# Shaping a nanobody against a Pristionchus pacificus protein

The surface this nanobody covers brings together the target's N-terminal end, some neighboring helices and a loop bearing a phenylalanine. The target is a Transp_Tc5_C domain-containing protein from Pristionchus pacificus. All structures and binding outcomes here are computed, not measured.

Target sequence: MILNDISFNHQLKGIQKRLKSIILAKKIDYRVSQRALLKFVSQLHWCMGADRFKGFVSYGFYKGGFTTTKPAPFESPKDYMFGSGSMAACDNCSSLSCTKCPRCEKPHCFDCFWNKLHRC

Starting nanobody: QVQLQESGGGLVQAGGSLRLSCAASGYISSISMMGWYRQAPGKEREFVAAINSFGFTDYADSVKGRFTISRDNAKNTVYLQMNSLKPEDTAVYYCAANVPLPEEILYWGQGTQVTVSS

Numbering runs sequentially along each chain, with no antibody scheme. At the start, the binder's M33, Y37, F47, A50, A96, N98 and L106 surround target F66, while its CDR2 loop reaches target H45 and F61. Each trial mutates the working design, the best so far, and is compared with it.

## Trial 1

With S to R at position 32 and I to V at 105, does the binder hold the target more tightly? The prediction says yes.

In CDR1, S32 lies against target I2, whereas the longer arginine reaches N4. Binder M33 also picks up target G60. Position 105, in CDR3, has no lasting contact either way, so the arginine is the likelier contributor, though it is not tested alone. Both mutations enter the working design.

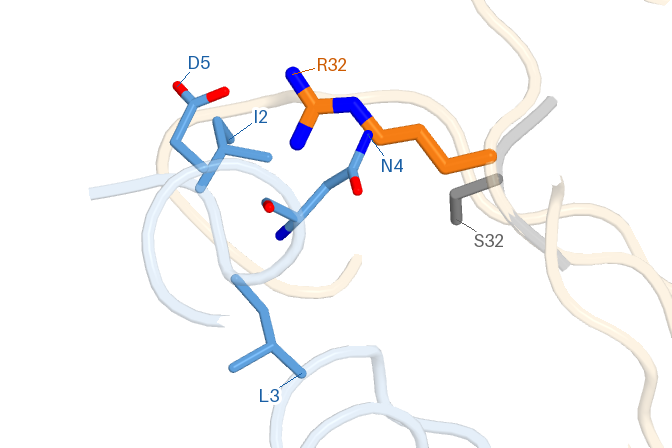
S to R at position 32 near target I2 and N4, with the old side chain gray, the new one orange and target residues blue. In every panel, a dashed line is a polar contact in that particular model; the description keeps to bonds found in a majority of the models.

## Trial 2

Do M to R at position 34 and P to H at 102 make a stronger or weaker candidate? Neither; predicted binding is about equivalent.

Residue 34 only grazes target F66, and CDR3 residue 102 stays clear of the target, before and after. Such peripheral placement may explain the indifference. Neither mutation is kept.

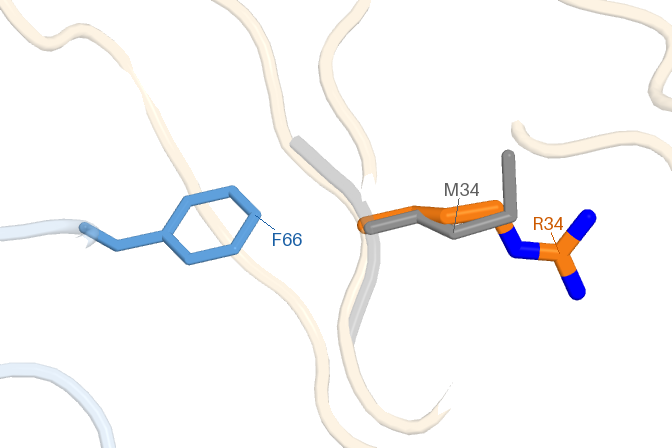
M to R at position 34, with target F66.

## Trial 3

Would you estimate that D to M at position 58, E to K at 103 and E to D at 104 improve, impair or maintain binding? They likely maintain it, by prediction.

In CDR2, methionine preserves the aspartate's contact with target F61 and adds target S58 and T67. However, binder R32 loses N4 and M33 loses G60, so gains and losses may cancel. The mutated CDR3 residues scarcely meet the target. The working design stands.

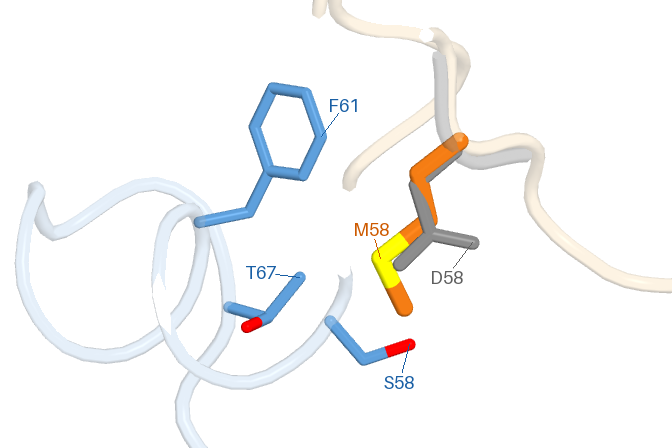
D to M at position 58, with target S58, F61 and T67.

## Trial 4

True or false: would M to F at position 33 and M to V at 34 favor binding? False; they are predicted to disfavor it greatly.

Residue 33 stays against target F61 and F66 and trades G60 for G64, while residue 34 remains marginal. These contacts do not explain so large a drop. A rigid ring may fit beside the target's phenylalanines less easily than flexible methionine. Both mutations are dropped.

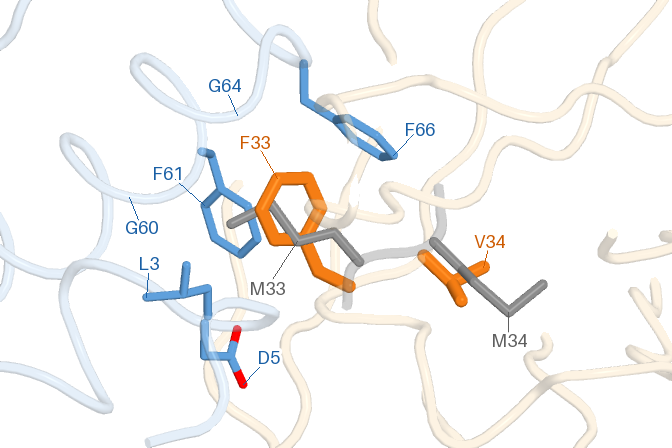
M to F at position 33 and M to V at 34, near target G60, F61, G64 and F66.

## Trial 5

After G to R at position 35 and A to T at 50, would you call the binder stronger or weaker? Far weaker, in the model.

Binder G35 just brushes target F66, and A50 nestles against F61 and F66. The variant has no reliable placement on the target. Enlarging either small residue could crowd those rings, and the pair is discarded.

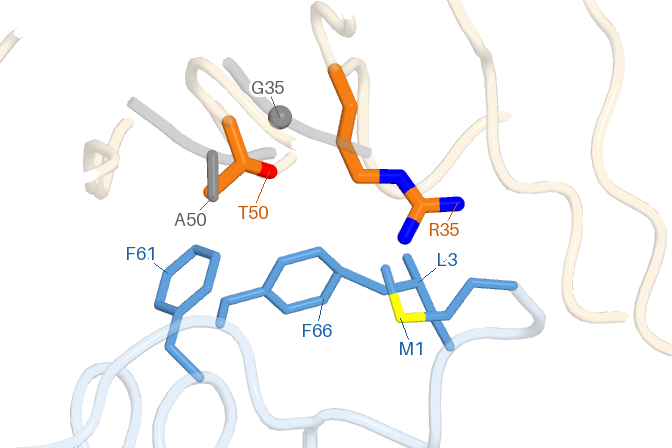
G to R at position 35 and A to T at 50, near target F61 and F66.

## Trial 6

Could you tell me whether A to L at position 50, A to M at 97 and P to I at 102 improve or spoil binding? They are predicted to spoil it badly.

Again no dependable complex emerges. Binder A97 and P102 make little or no contact, whereas A50 directly meets target F61 and F66. A second setback with a larger residue 50 suggests limited room, although other mutations accompany it each time. None is kept.

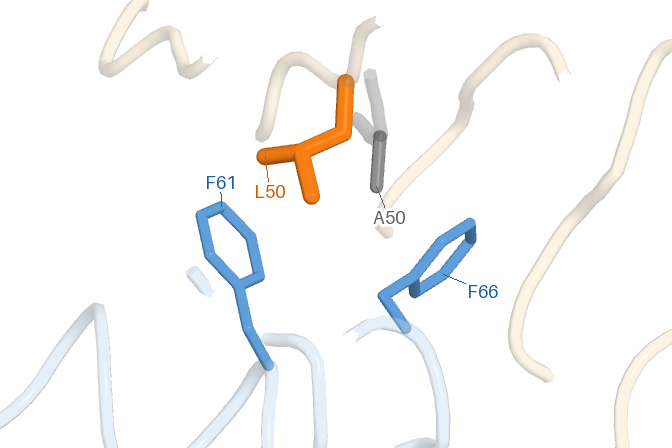
A to L at position 50, with target F61 and F66.

## Trial 7

With F to S at position 54, E to K at 103 and E to D at 104, does the grip tighten? Seemingly yes, as modelled.

In CDR2, F54 rests on target F8 and L12. Serine gives up that hydrophobic packing but hydrogen-bonds to D5, and the backbone bond to target H45 survives. Binder R32 also gains I6, and binder D58 bonds to target S58.

The CDR3 mutations remain largely off the interface and brought no net gain in trial 3, which points toward serine without proving it. All three are carried forward.

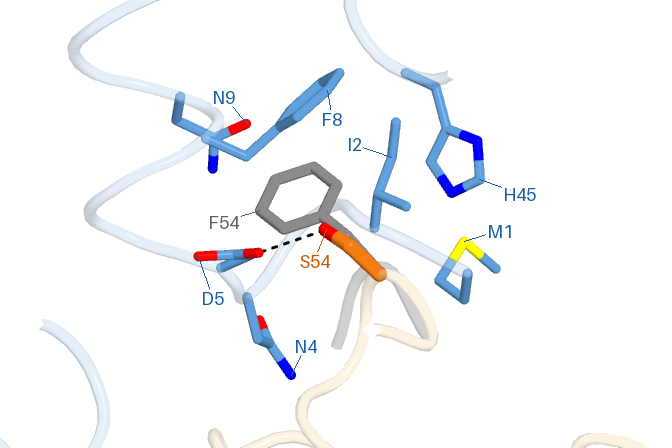
F to S at position 54, near target D5, F8 and H45.

## Trial 8

Do R to L at position 32 and A to F at 97 give a stronger or weaker candidate? Weaker, the prediction suggests.

R32 hydrogen-bonds to the backbone of target N4 and leans on I6. Leucine, with no polar side-chain group, lies on L3 and D5 instead, and binder S53 and S54 lose their bonds to D5. F97 finds no stable contact. The disrupted polar network plausibly explains the decline, and the working design stays.

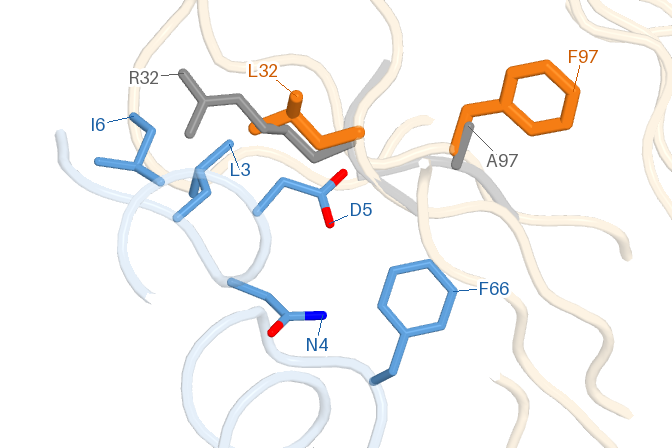
R to L at position 32 and A to F at 97, with target L3, N4, D5, I6 and F66.

## Trial 9

Do R to N at position 32, S to R at 53 and D to P at 58 improve, impair or maintain binding? They likely impair it severely, as computed.

The shorter N32 hardly reaches target N4 and I6. R53 lies against N4, giving up serine's bond to the D5 backbone. P58 still meets target F61 but cannot reproduce the bond to target S58. Any of these losses could matter, and all three mutations are set aside.

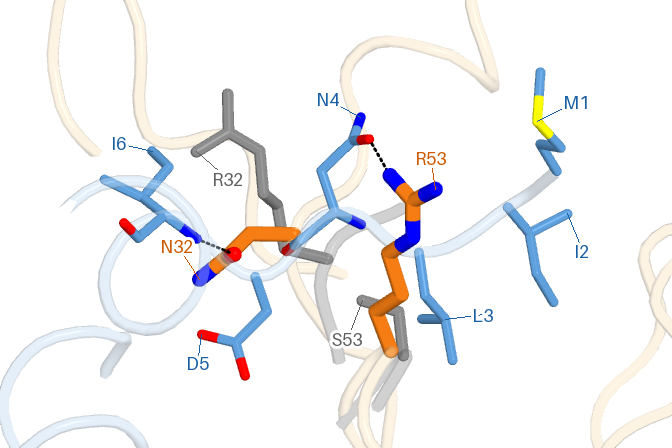
S to R at position 53 and R to N at 32, beside target residues M1 to I6.

## Trial 10

True or false: would M to A at position 33 and N to L at 98 favor binding? True, according to the prediction.

Alanine keeps target F61 and F66 but releases G64. In CDR3, leucine replaces asparagine's hydrogen bond to the G64 backbone with packing against G64, and still contacts F66. Trimming one side chain may make room for a hydrophobic neighbor that suits the aromatic patch. Their effects cannot be separated, and both join the working design.

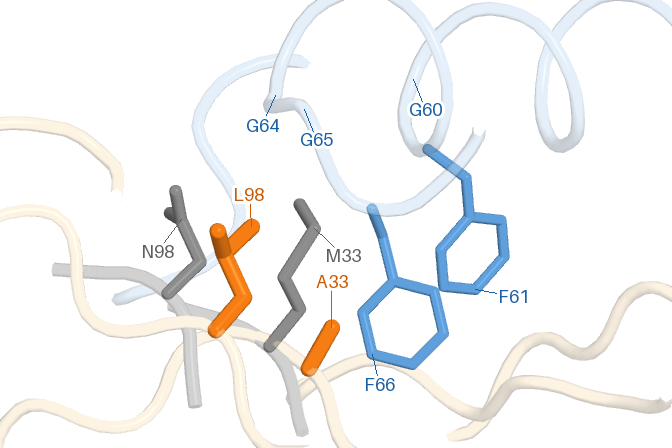
M to A at position 33 and N to L at 98, near target F61, G64 and F66.

## Trial 11

If position 54 goes from S to F and 58 from D to P, is the binder stronger or weaker? It is expected to be much weaker.

The model cannot settle on a bound arrangement. These mutations remove the side chains that hydrogen-bond to target D5 and S58, and proline may also strain the binder's backbone. Neither is retained.

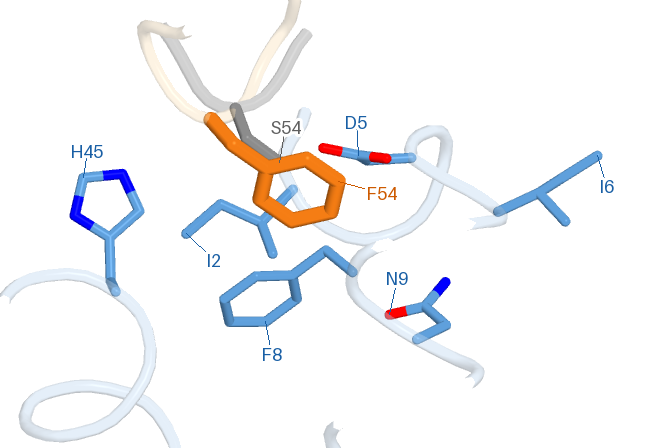
S to F at position 54, with the variant laid onto the earlier design's pose near target D5, F8 and H45.

## Trial 12

Can you say whether M to E at position 34, S to I at 53 and L to R at 106 improve or spoil binding? They seem to do neither in the model.

I53 exchanges serine's bonds to the target M1 and D5 backbone for packing on N4 and D5. In CDR3, R106 keeps leucine's contact with target F66 and adds bonds to the G65 and F66 backbone, perhaps compensating. Residue 34 stays peripheral. The working design is unchanged.

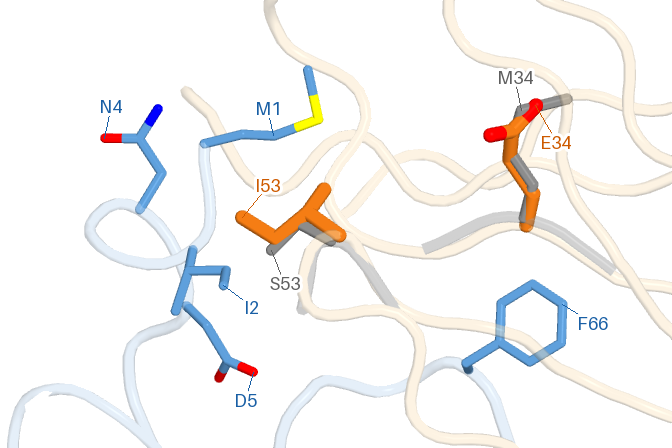
S to I at position 53 and M to E at 34, with target M1, N4, D5 and F66.

## Trial 13

Does the variant with R to M at position 32 and D to V at 58 hold on more tightly? Seemingly not; its predicted grip loosens sharply.

R32 had covered target N4 and I6, and D58 had bonded to target S58. With both made nonpolar, no trustworthy pose is found. Lost polarity may contribute, but methionine was tolerated at 58, so valine's branched shape could also matter. Both are rejected.

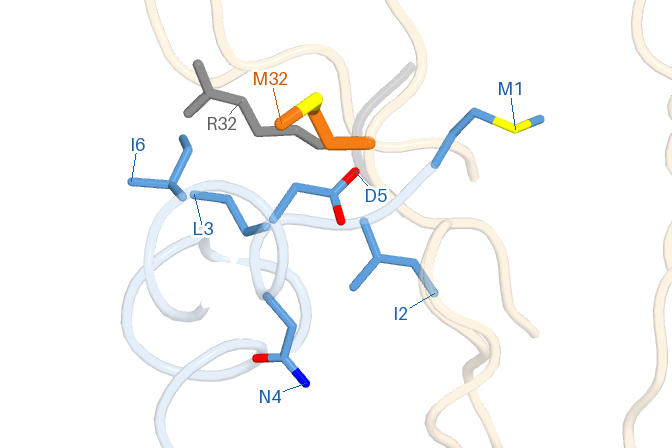
R to M at position 32, near target N4, D5 and I6.

## Trial 14

Do S to Y at position 53 and D to S at 58 make the candidate stronger or weaker? Weaker, by computation.

Tyrosine lies on target M1 and N4 but loses the bonds to the M1 and D5 backbone. The binder's new serine at 58 still bonds to target S58 and meets F61, making position 53 the likelier cause. Binder S54 gains a bond to the I2 backbone, apparently not enough. Neither mutation is kept.

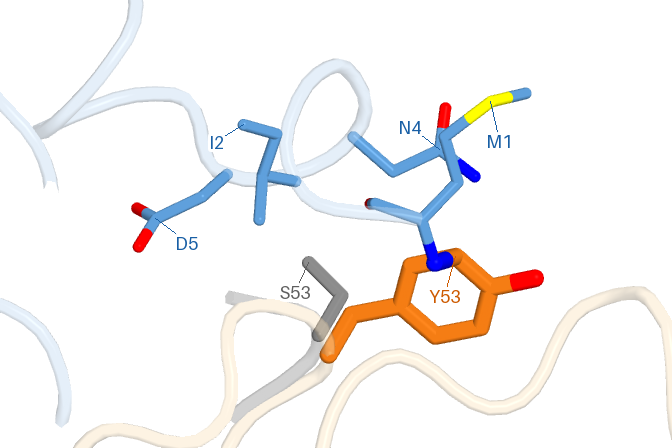
S to Y at position 53, with target M1, I2, N4 and D5.

## Trial 15

What is your estimate for S to W at position 53 and S to F at 54: improved, impaired or maintained binding? Likely much impaired, the model says.

W53 merely skims target N9. F54 returns to F8 and L12 and keeps the backbone bond to H45, but both serines' bonds to D5 disappear. Aromatic packing seems a poor substitute here, so the serines stay.

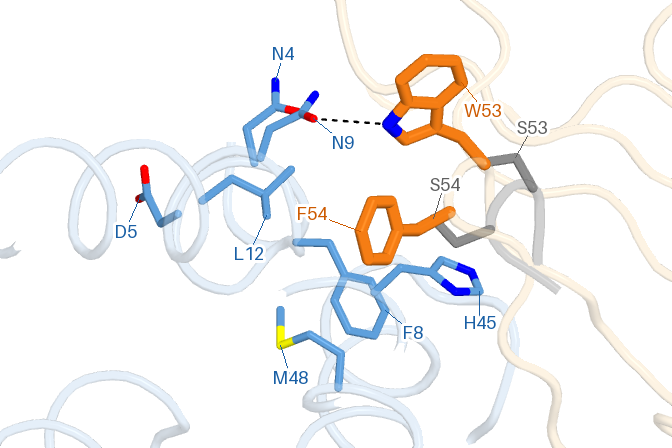
S to F at position 54 and S to W at 53, near target D5, F8, N9, L12 and H45.

## Trial 16

True or false: would I to S at position 31 and F to S at 56 favor binding? False; predicted binding suffers heavily.

Binder I31, in CDR1, only grazes target N4, but F56, in CDR2, spans H45, M48 and V57. The variant yields no credible pose. Losing the ring from this largely hydrophobic patch is the more plausible cause. Both mutations are left behind.

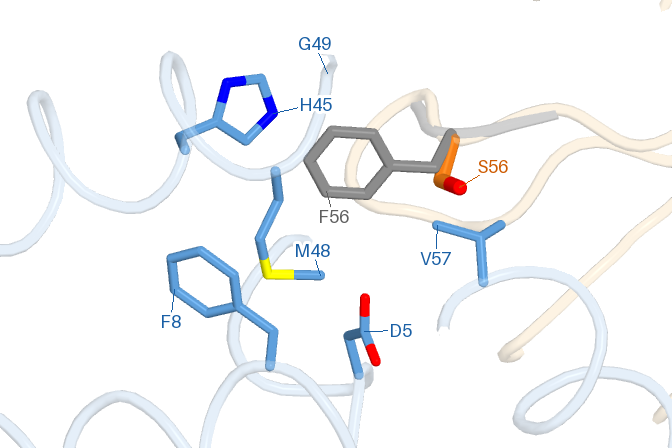
F to S at position 56, with the variant laid onto the earlier design's pose near target H45, M48 and V57.

## Trial 17

After N to R at position 52, F to L at 56 and D to E at 104, would you call the binder stronger or weaker? Far weaker, as predicted.

The binder lands in a different pose. In CDR2, N52 had bonded to target D5 and met F61; R52 instead pairs with E75 and sits near the like-charged K100. L56 lies on target Y80, away from the H45 patch, and the formerly marginal residue 104 pairs with target R18. These salt bridges apparently cannot replace the original interface, and the working design stands.

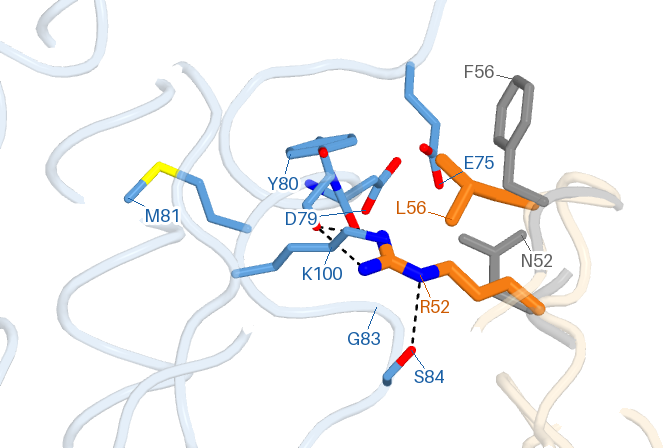
N to R at position 52 and F to L at 56, with the old binder laid onto the new pose near target E75, Y80 and K100.

## Trial 18

Could you say whether I to F at position 51 and L to I at 98 improve or spoil binding? They are expected to spoil it considerably.

Residue 51, in CDR2, hardly meets target F61 in either form. Residue 98 keeps F66 but shifts from G64 to G65. So small a change leaves the drop unexplained; isoleucine's branching, or a ring crowding the binder's own fold, could contribute. Neither is adopted.

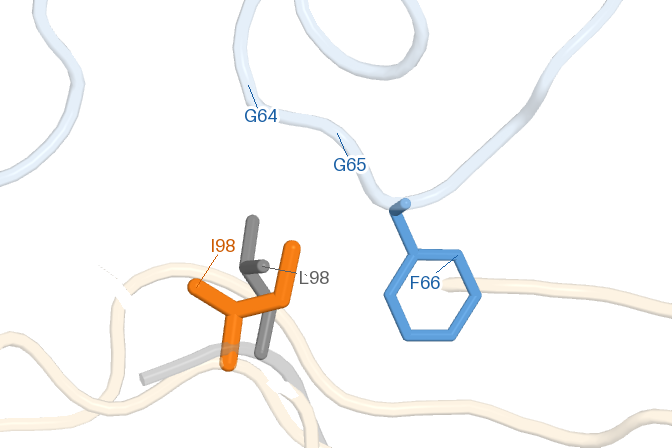
L to I at position 98, with target G64, G65 and F66.

## Trial 19

With I to V at position 51 and S to R at 53, does the binder grip more tightly? Seemingly not; its modelled grip loosens.

V51 remains at the fringe of target F61. R53 makes no lasting contact, forfeiting serine's bonds to the M1 and D5 backbone, and binder S54 loses its bond to D5 too. That disturbance probably accounts for the decline. Both mutations are dropped.

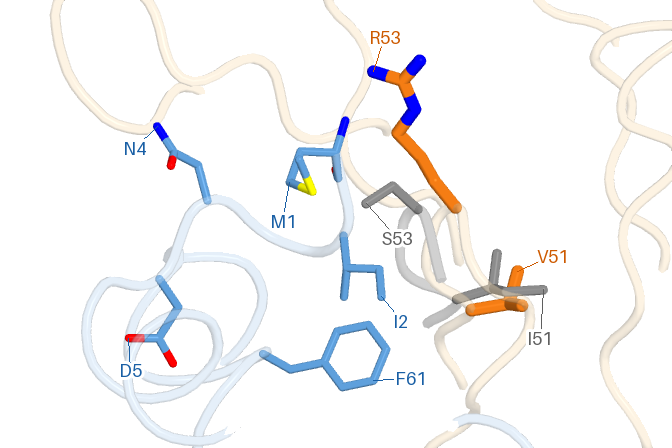
S to R at position 53 and I to V at 51, with target M1, D5 and F61.

## The resulting design

The best design comes from trial 10, with a confidently modelled interface and far better predicted binding than the start. Its mutated residues are R32, A33, S54, L98, K103, D104 and V105.

Final nanobody: QVQLQESGGGLVQAGGSLRLSCAASGYISSIRAMGWYRQAPGKEREFVAAINSSGFTDYADSVKGRFTISRDNAKNTVYLQMNSLKPEDTAVYYCAALVPLPKDVLYWGQGTQVTVSS

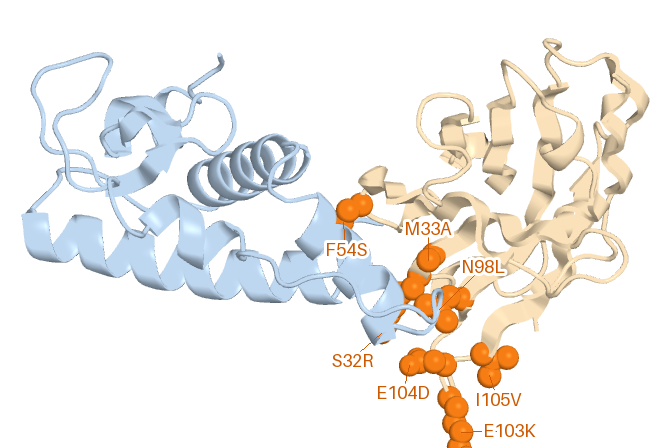
The whole final complex, with the target pale blue, the binder pale orange and side chains that differ from the start as orange spheres.

## What this target wants

The predictions favor a close, mostly hydrophobic fit around target F61 and F66: small alanines at binder positions 33 and 50, leucine at 98, and the original Y37, F47, A96 and L106. They also favor keeping binder F56 against target H45, M48 and V57.

At the target's N-terminal end, they favor polar partners: binder N52, S53 and S54 bonding to D5, with R32 lying along N4 and I6. Binder D58 bonds to target S58, although methionine there is tolerated in one combination. Binder positions 103 to 105 contribute little direct contact.

Since the mutations come in groups, the cautions are inferences. The predictions favor avoiding extra bulk at 35 and 50, aromatic rings at 33, 53 and 54, arginine at 52 or 53, proline or valine at 58, and the loss of R32 or F56.